Researcher: The starting design is an 82-residue minibinder against an EexN family lipoprotein from Moraxella.

Target: MRRTVPVALSILALIGCGKSQESYTSDYLYANDDIRAKVLAECAENKQSDTNCKNANDADGRKKVDEFNQSRRK

Starting binder: QSILEDILEKAETLEELYELLKKYRDESAEKVIEAALKALEKIGEKQKAPYLKEFVEFYKFNGGKLNVSAIIYFVKNLIENQ

Predicted starting complex, target first:
Amino acid sequence: MRRTVPVALSILALIGCGKSQESYTSDYLYANDDIRAKVLAECAENKQSDTNCKNANDADGRKKVDEFNQSRRK
Amino acid sequence: QSILEDILEKAETLEELYELLKKYRDESAEKVIEAALKALEKIGEKQKAPYLKEFVEFYKFNGGKLNVSAIIYFVKNLIENQ
Repeated sequence: MRRTVPVALSILALIGCGKSQESYTSDYLYANDDIRAKVLAECAENKQSDTNCKNANDADGRKKVDEFNQSRRK
Repeated sequence: QSILEDILEKAETLEELYELLKKYRDESAEKVIEAALKALEKIGEKQKAPYLKEFVEFYKFNGGKLNVSAIIYFVKNLIENQ
């Protein structure tokens, strides 16, 4: 009788492309420059939720308007 | 009637423009932005407020990257700072 040869299958490292993400409001992203920049970068790579990307774009737009207003005032 | 025609026909003041932009904020962003910029130029000329045209130029120099929410924010801040 022949014994079956055990095949040692290495655990396949399945690439977890599942996004683990927190939900961010536009007001939160407006107040938090580093997090906003990270979320915008993730959006450009399709690694962020549509909701977070919309909120990040809204917050980024508000920051640009603030920069315009500041450039006209002292 | 198109979004552009509705906004350009009715937005004679910043307050009127603000309400129309809120009404259309979930519509086609490209068309709403086009109408908003033209309305700001028109209001700026009528009211001798060159700051409004300067904002339109700022938008254009930034490669058109501001969204509808940014324009609403700009207009709201002007109304509130009167």

How does it sit?

Modeller: These structures and binding effects are all computed, with no experimental measurement behind them. The binder lays its helices 4 and 5 against a helical stretch near the target's C-terminus. Binder Y51, E54, F55, F58 and F74 gather around target F68, with F55 and F74 also reaching V65. Binder A70 lies against target G61, and Y73 against R62, V65 and D66. Polar links include a salt bridge from binder E54 to target R72 and a hydrogen bond from binder N67 to target D58. Each mutant is compared with the template, the best design so far.

Researcher: What does I to A at position 33 do? That isoleucine, in binder helix 3, has no lasting contact with the target.

Modeller: The modelled interface is essentially unchanged. Alanine doesn't reach the target either, and the template keeps I33.

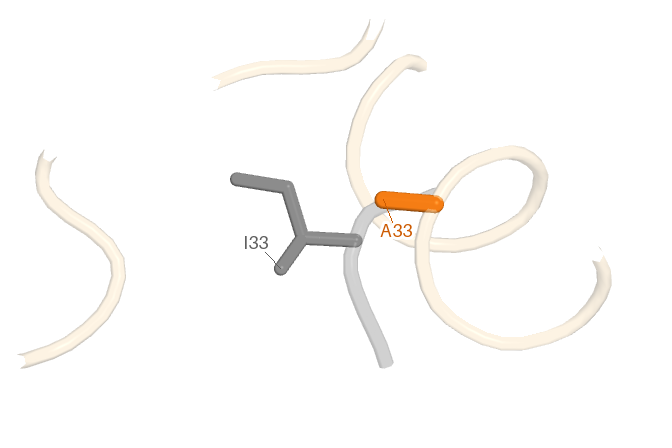
I to A at position 33, with no target residue near enough to draw; close-ups show the old side chain in gray, the new in orange and target residues in blue. Here and below, any dashes link polar atoms that lie close in one sampled model; the text counts only contacts that most of the models share.

Researcher: And Y to W at position 51, in helix 4? The tyrosine rests on target F68 and R72 and hydrogen bonds to N69.

Modeller: A predicted gain, making this the template. The tryptophan itself makes no stable contact, but the binder repositions. Its E57 meets target F68, its F58 meets V65, and its D26 pairs with K54, while binder F55 and L66 lose their hold. The benefit probably comes from that rearrangement.

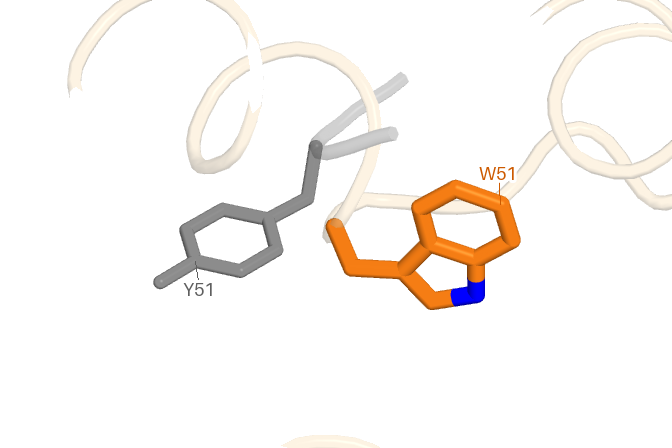
Y to W at position 51, with the old binder overlaid on the new pose and no target residue in range.

Researcher: What about L to G at position 52 with K to Q at position 53? Both sit in helix 4, clear of the target.

Modeller: The modelled interface improves, and both are carried forward. Neither new residue touches the target. Binder N77 gains a hydrogen bond to target N69, while the salt bridge from binder D26 goes and binder E54 and F74 loosen from target F68. The effect looks indirect, and neither mutation can be credited alone.

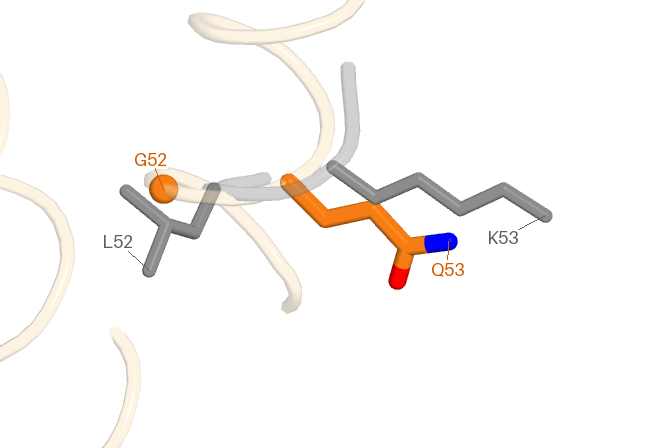
L to G at position 52 and K to Q at position 53, with no target residue nearby.

Researcher: Binder F61, in helix 4, now lies against target E67, F68 and S71. What follows from F to H at position 61?

Modeller: A large predicted loss, so F61 stays. Histidine keeps no regular contact, and the binder shifts, its E54 and F55 meeting target F68 while its N67 loses a hydrogen bond to target N57. A smaller, more polar ring probably covers this patch poorly.

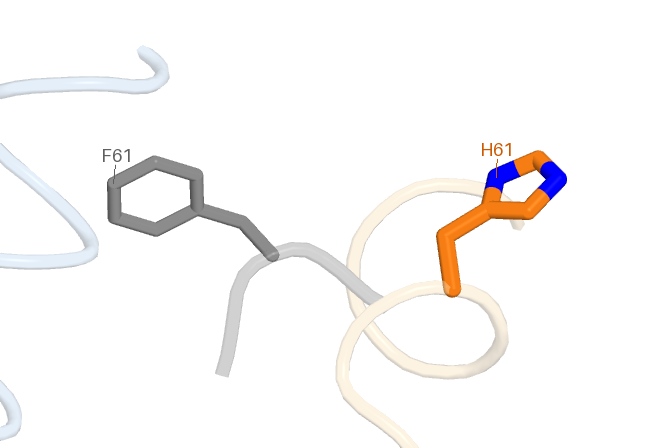
F to H at position 61, with the old binder overlaid on the new pose and no target residue in range.

Researcher: Then F to L at position 61, replacing the same ring with an aliphatic chain?

Modeller: The modelled interface deteriorates sharply, and the template stands. Leucine also falls out of contact, and the binder moves in a similar way. Hydrophobicity alone seems insufficient; the site apparently suits a broad, flat, nonpolar ring.

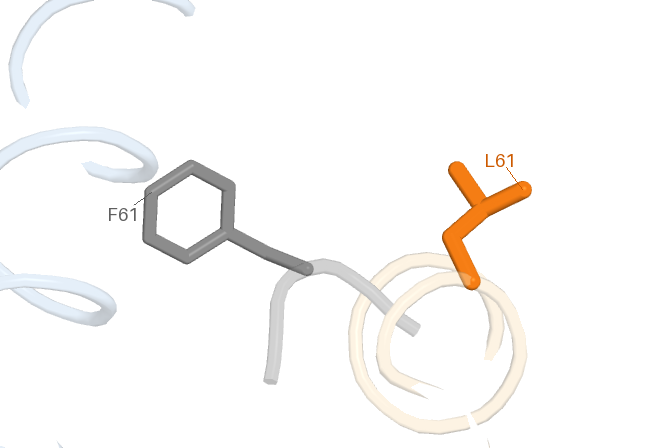
F to L at position 61, with the old binder overlaid on the new pose and no target residue in range.

Researcher: How does L to P at position 66 fare? This loop leucine only grazes target K64.

Modeller: It is expected to reduce affinity and is dropped. Proline makes no contact, binder F58 leaves target K64, and binder N67 loses its bond to N57. Proline's constrained backbone may distort the loop that positions N67.

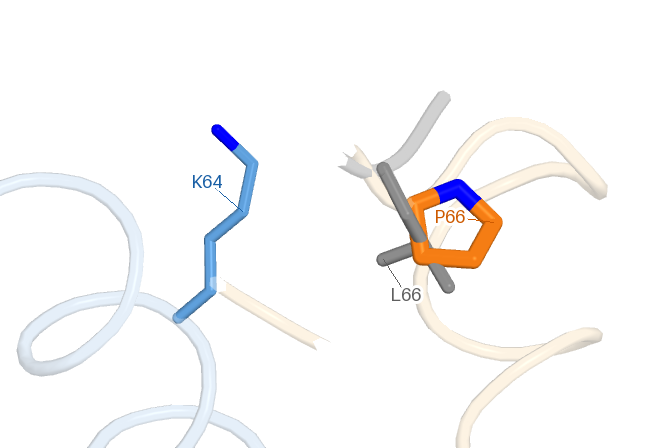
L to P at position 66, with target K64.

Researcher: And N to T at position 67, the loop residue hydrogen bonded to target N57?

Modeller: That brings a predicted loss, so asparagine remains. Threonine merely brushes target D60. Its hydroxyl sits closer to the backbone than asparagine's amide and probably cannot make the same bond.

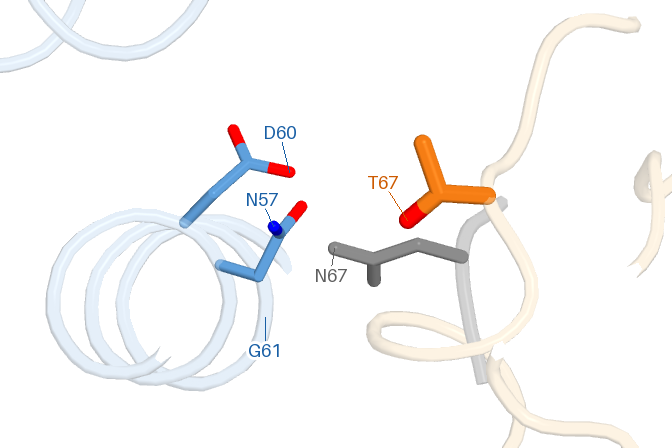
N to T at position 67, with target N57, D60 and G61.

Researcher: Suppose F to L at position 61 comes with F to W at position 74. Binder F61 covers target E67, F68 and S71, while F74, in helix 5, skims V65 and F68.

Modeller: The pair is expected to reduce affinity greatly and isn't kept. Tryptophan sits more fully on target V65 and F68, but leucine retains only F68. Since the leucine alone gives a large predicted loss, it may account for this one, with the tryptophan unable to compensate.

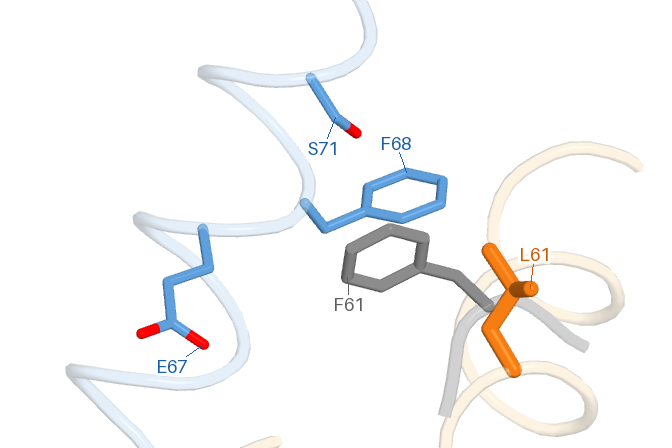
F to L at position 61, with target E67, F68 and S71.

Researcher: What of N to S at position 77? In helix 5, that asparagine leans on target V65 and hydrogen bonds to N69.

Modeller: This is expected to enhance affinity, and serine enters the template. It keeps the bond to target N69 and gives up the V65 contact. Perhaps a smaller polar group makes that bond with less crowding beside the nonpolar valine.

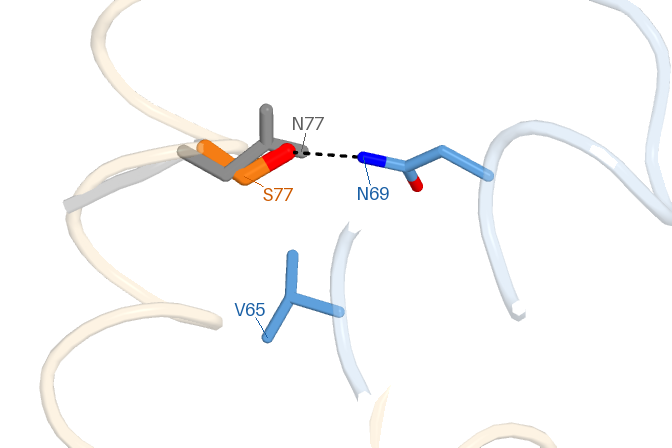
N to S at position 77, with target V65 and N69.

Researcher: Does Y to R at position 59 matter? The tyrosine is in helix 4 but doesn't engage the target.

Modeller: The prediction hardly moves, so Y59 stays. Arginine finds no partner on the target. A backbone hydrogen bond appears between binder K65 and target K64, without evident benefit.

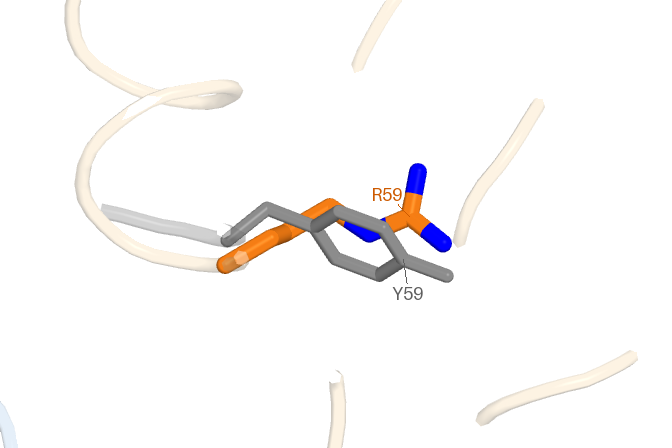
Y to R at position 59, with no target residue nearby.

Researcher: And K to G at position 48, a loop residue off the interface?

Modeller: No appreciable change is predicted, and the template holds. Glycine is also out of contact, and the same backbone bond from binder K65 appears.

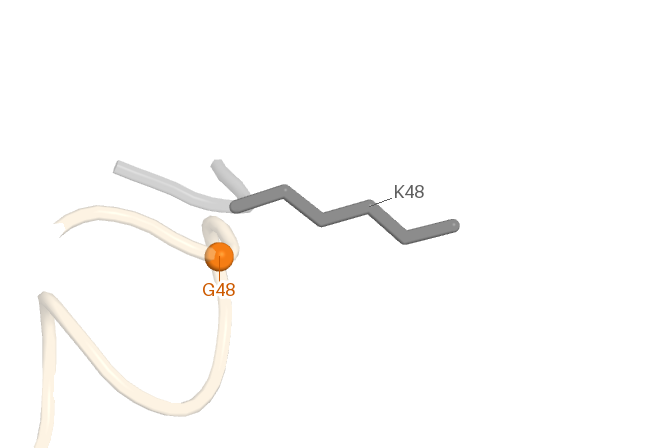
K to G at position 48, with no target residue nearby.

Researcher: Consider F to W at position 58 with N to D at position 62, both in helix 4. F58 spans target K64, V65 and F68, and N62 rests on K64.

Modeller: The modelled interface deteriorates severely, and neither is adopted. Tryptophan keeps target V65 and F68 but loses K64, which aspartate scarcely reaches despite its opposite charge. The hydrogen bonds from binder N67 to target N57 and binder Y73 to target D58 also go. The bulkier ring or the new charge may disturb the fit; this mutant can't separate them.

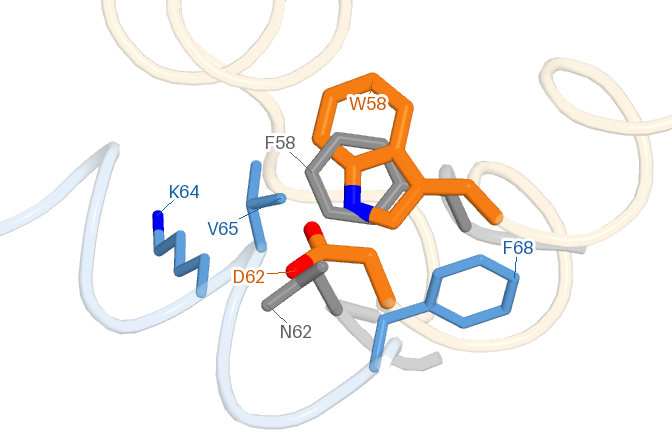
F to W at position 58 and N to D at position 62, with target K64, V65 and F68.

Researcher: What happens with Y to L at position 18, in helix 2, which has no target contact?

Modeller: The modelled interface is about as good as before, and Y18 is retained. Leucine stays clear of the target, and binder K65's backbone bond again shows up to little effect.

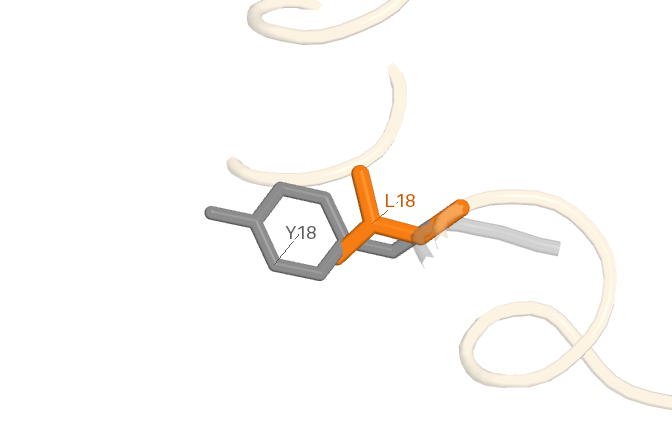
Y to L at position 18, with no target residue nearby.

Researcher: And K to L at position 38, in helix 3, likewise without target contact?

Modeller: The predicted loss is large, so lysine stays. Leucine doesn't touch the target, yet the binder settles differently. Its E54 loses the salt bridge to target R72, its E57 leaves F68 and its F58 leaves V65, while binder E54, F55 and L66 pick up other contacts. The contacts don't explain why this mutation moves the binder.

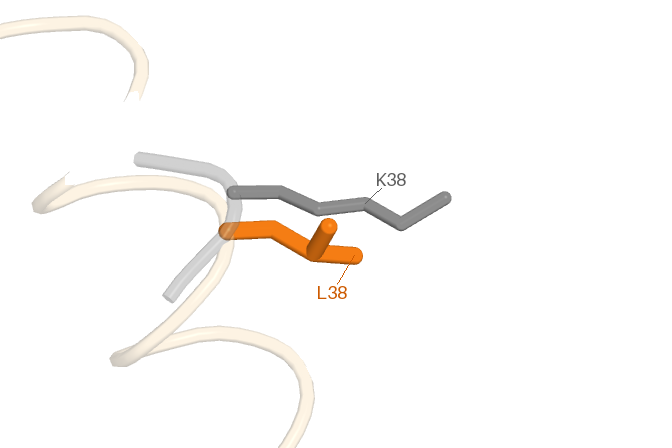
K to L at position 38, with the old binder overlaid on the new pose and no target residue in range.

Researcher: How about E to D at position 16 with E to R at position 45? These glutamates, in helices 2 and 3, are off the interface.

Modeller: Predicted affinity stays about level, and neither is taken up. Both new residues remain out of contact. Binder K65 gains its backbone bond while binder N67 loses its bond to target N57.

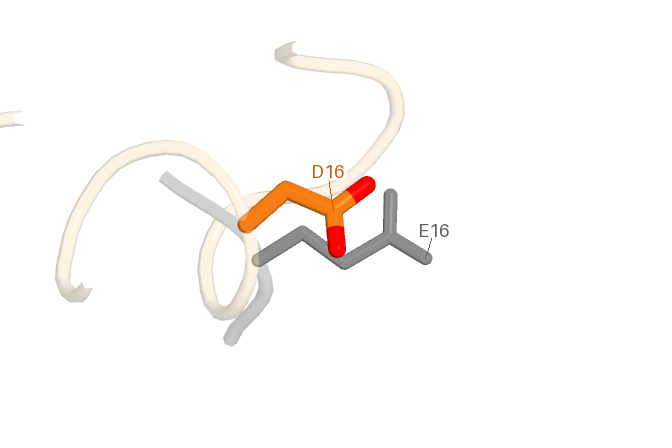
E to D at position 16, with no target residue nearby.

Researcher: And E to D at position 16 with W to Y at position 51, restoring the original tyrosine? Neither template residue holds the target.

Modeller: There is no clear predicted difference, so the template keeps E16 and W51. Neither replacement makes contact. The tyrosine doesn't recover its original partners, suggesting that this arrangement no longer depends on tryptophan.

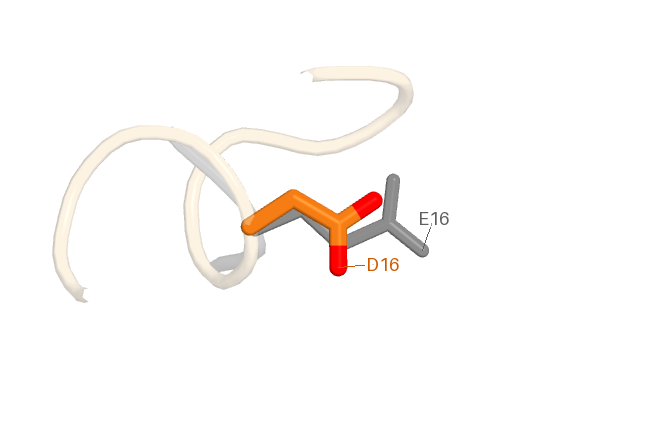
E to D at position 16, with no target residue nearby.

Researcher: What about F to L at position 58 with F to Y at position 74? F58 lies across target K64, V65 and F68, and F74 lightly touches the latter two.

Modeller: The modelled interface deteriorates, and both phenylalanines stay. Leucine misses target K64, and tyrosine contacts only V65. Binder N67 loses its bond to target N57, and binder Y73 leaves G61. Reduced coverage at 58 or the added hydroxyl at 74 could be responsible.

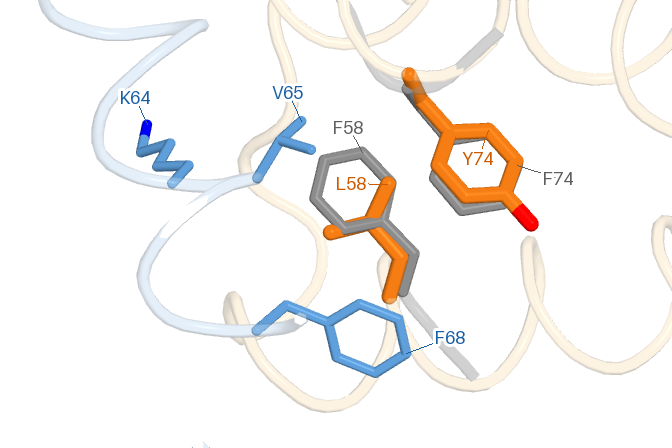
F to L at position 58 and F to Y at position 74, with target K64, V65 and F68.

Researcher: And N to H at position 67? The asparagine hydrogen bonds to target N57, including its backbone.

Modeller: Affinity is expected to fall, so it isn't kept. Histidine only skims target N57 and D60. As with threonine, a polar side chain apparently cannot stand in without the amide's reach and geometry.

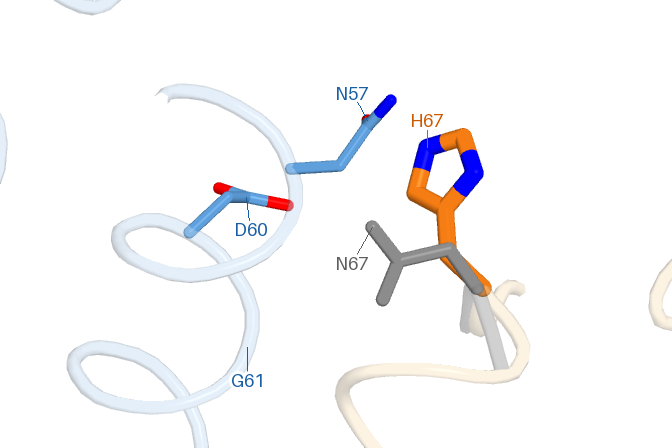
N to H at position 67, with target N57, D60 and G61.

Researcher: Which design is best overall?

Modeller: The template carrying W51, G52, Q53 and S77. It shows a large predicted gain over the start, and its interface is modelled with confidence.

Final binder: QSILEDILEKAETLEELYELLKKYRDESAEKVIEAALKALEKIGEKQKAPWGQEFVEFYKFNGGKLNVSAIIYFVKSLIENQ

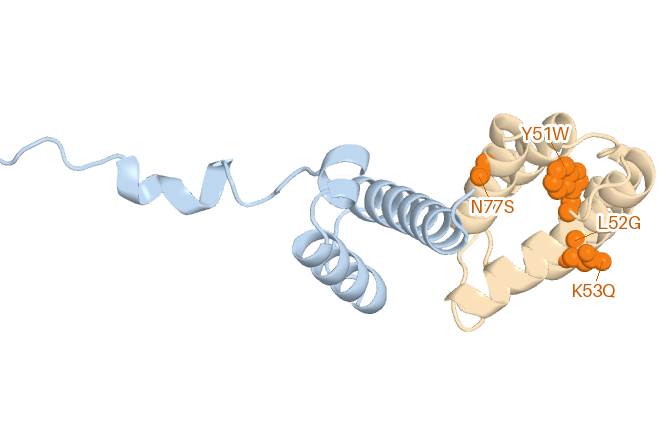
The final complex, with the target pale blue, the binder pale orange and side chains that differ from the start as orange spheres.

Researcher: So what does this target want from a binder?

Modeller: The predictions favor an aromatic centre with well-fitted polar groups around it. Phenylalanine at binder position 61 has the clearest support, covering target E67, F68 and S71. Binder F58 spans target K64, V65 and F68, with N62 also on K64, though these were changed only in paired mutants. Around the centre, the predictions favor asparagine at binder position 67 for target N57 and a small serine at 77 for target N69.

The final model also has binder A70 against target G61, Y73 along target D58 to V65, and salt bridges from binder E54 and E57 to target R72 and from binder R25 to target D58. No mutant tests those positions directly.

The predictions argue against histidine or leucine at binder position 61, proline at 66, threonine or histidine at 67, and either pair involving 58. Most mutations off the interface change little, but leucine at 38 is also one to avoid: even a residue without target contacts can alter how the binder is predicted to sit.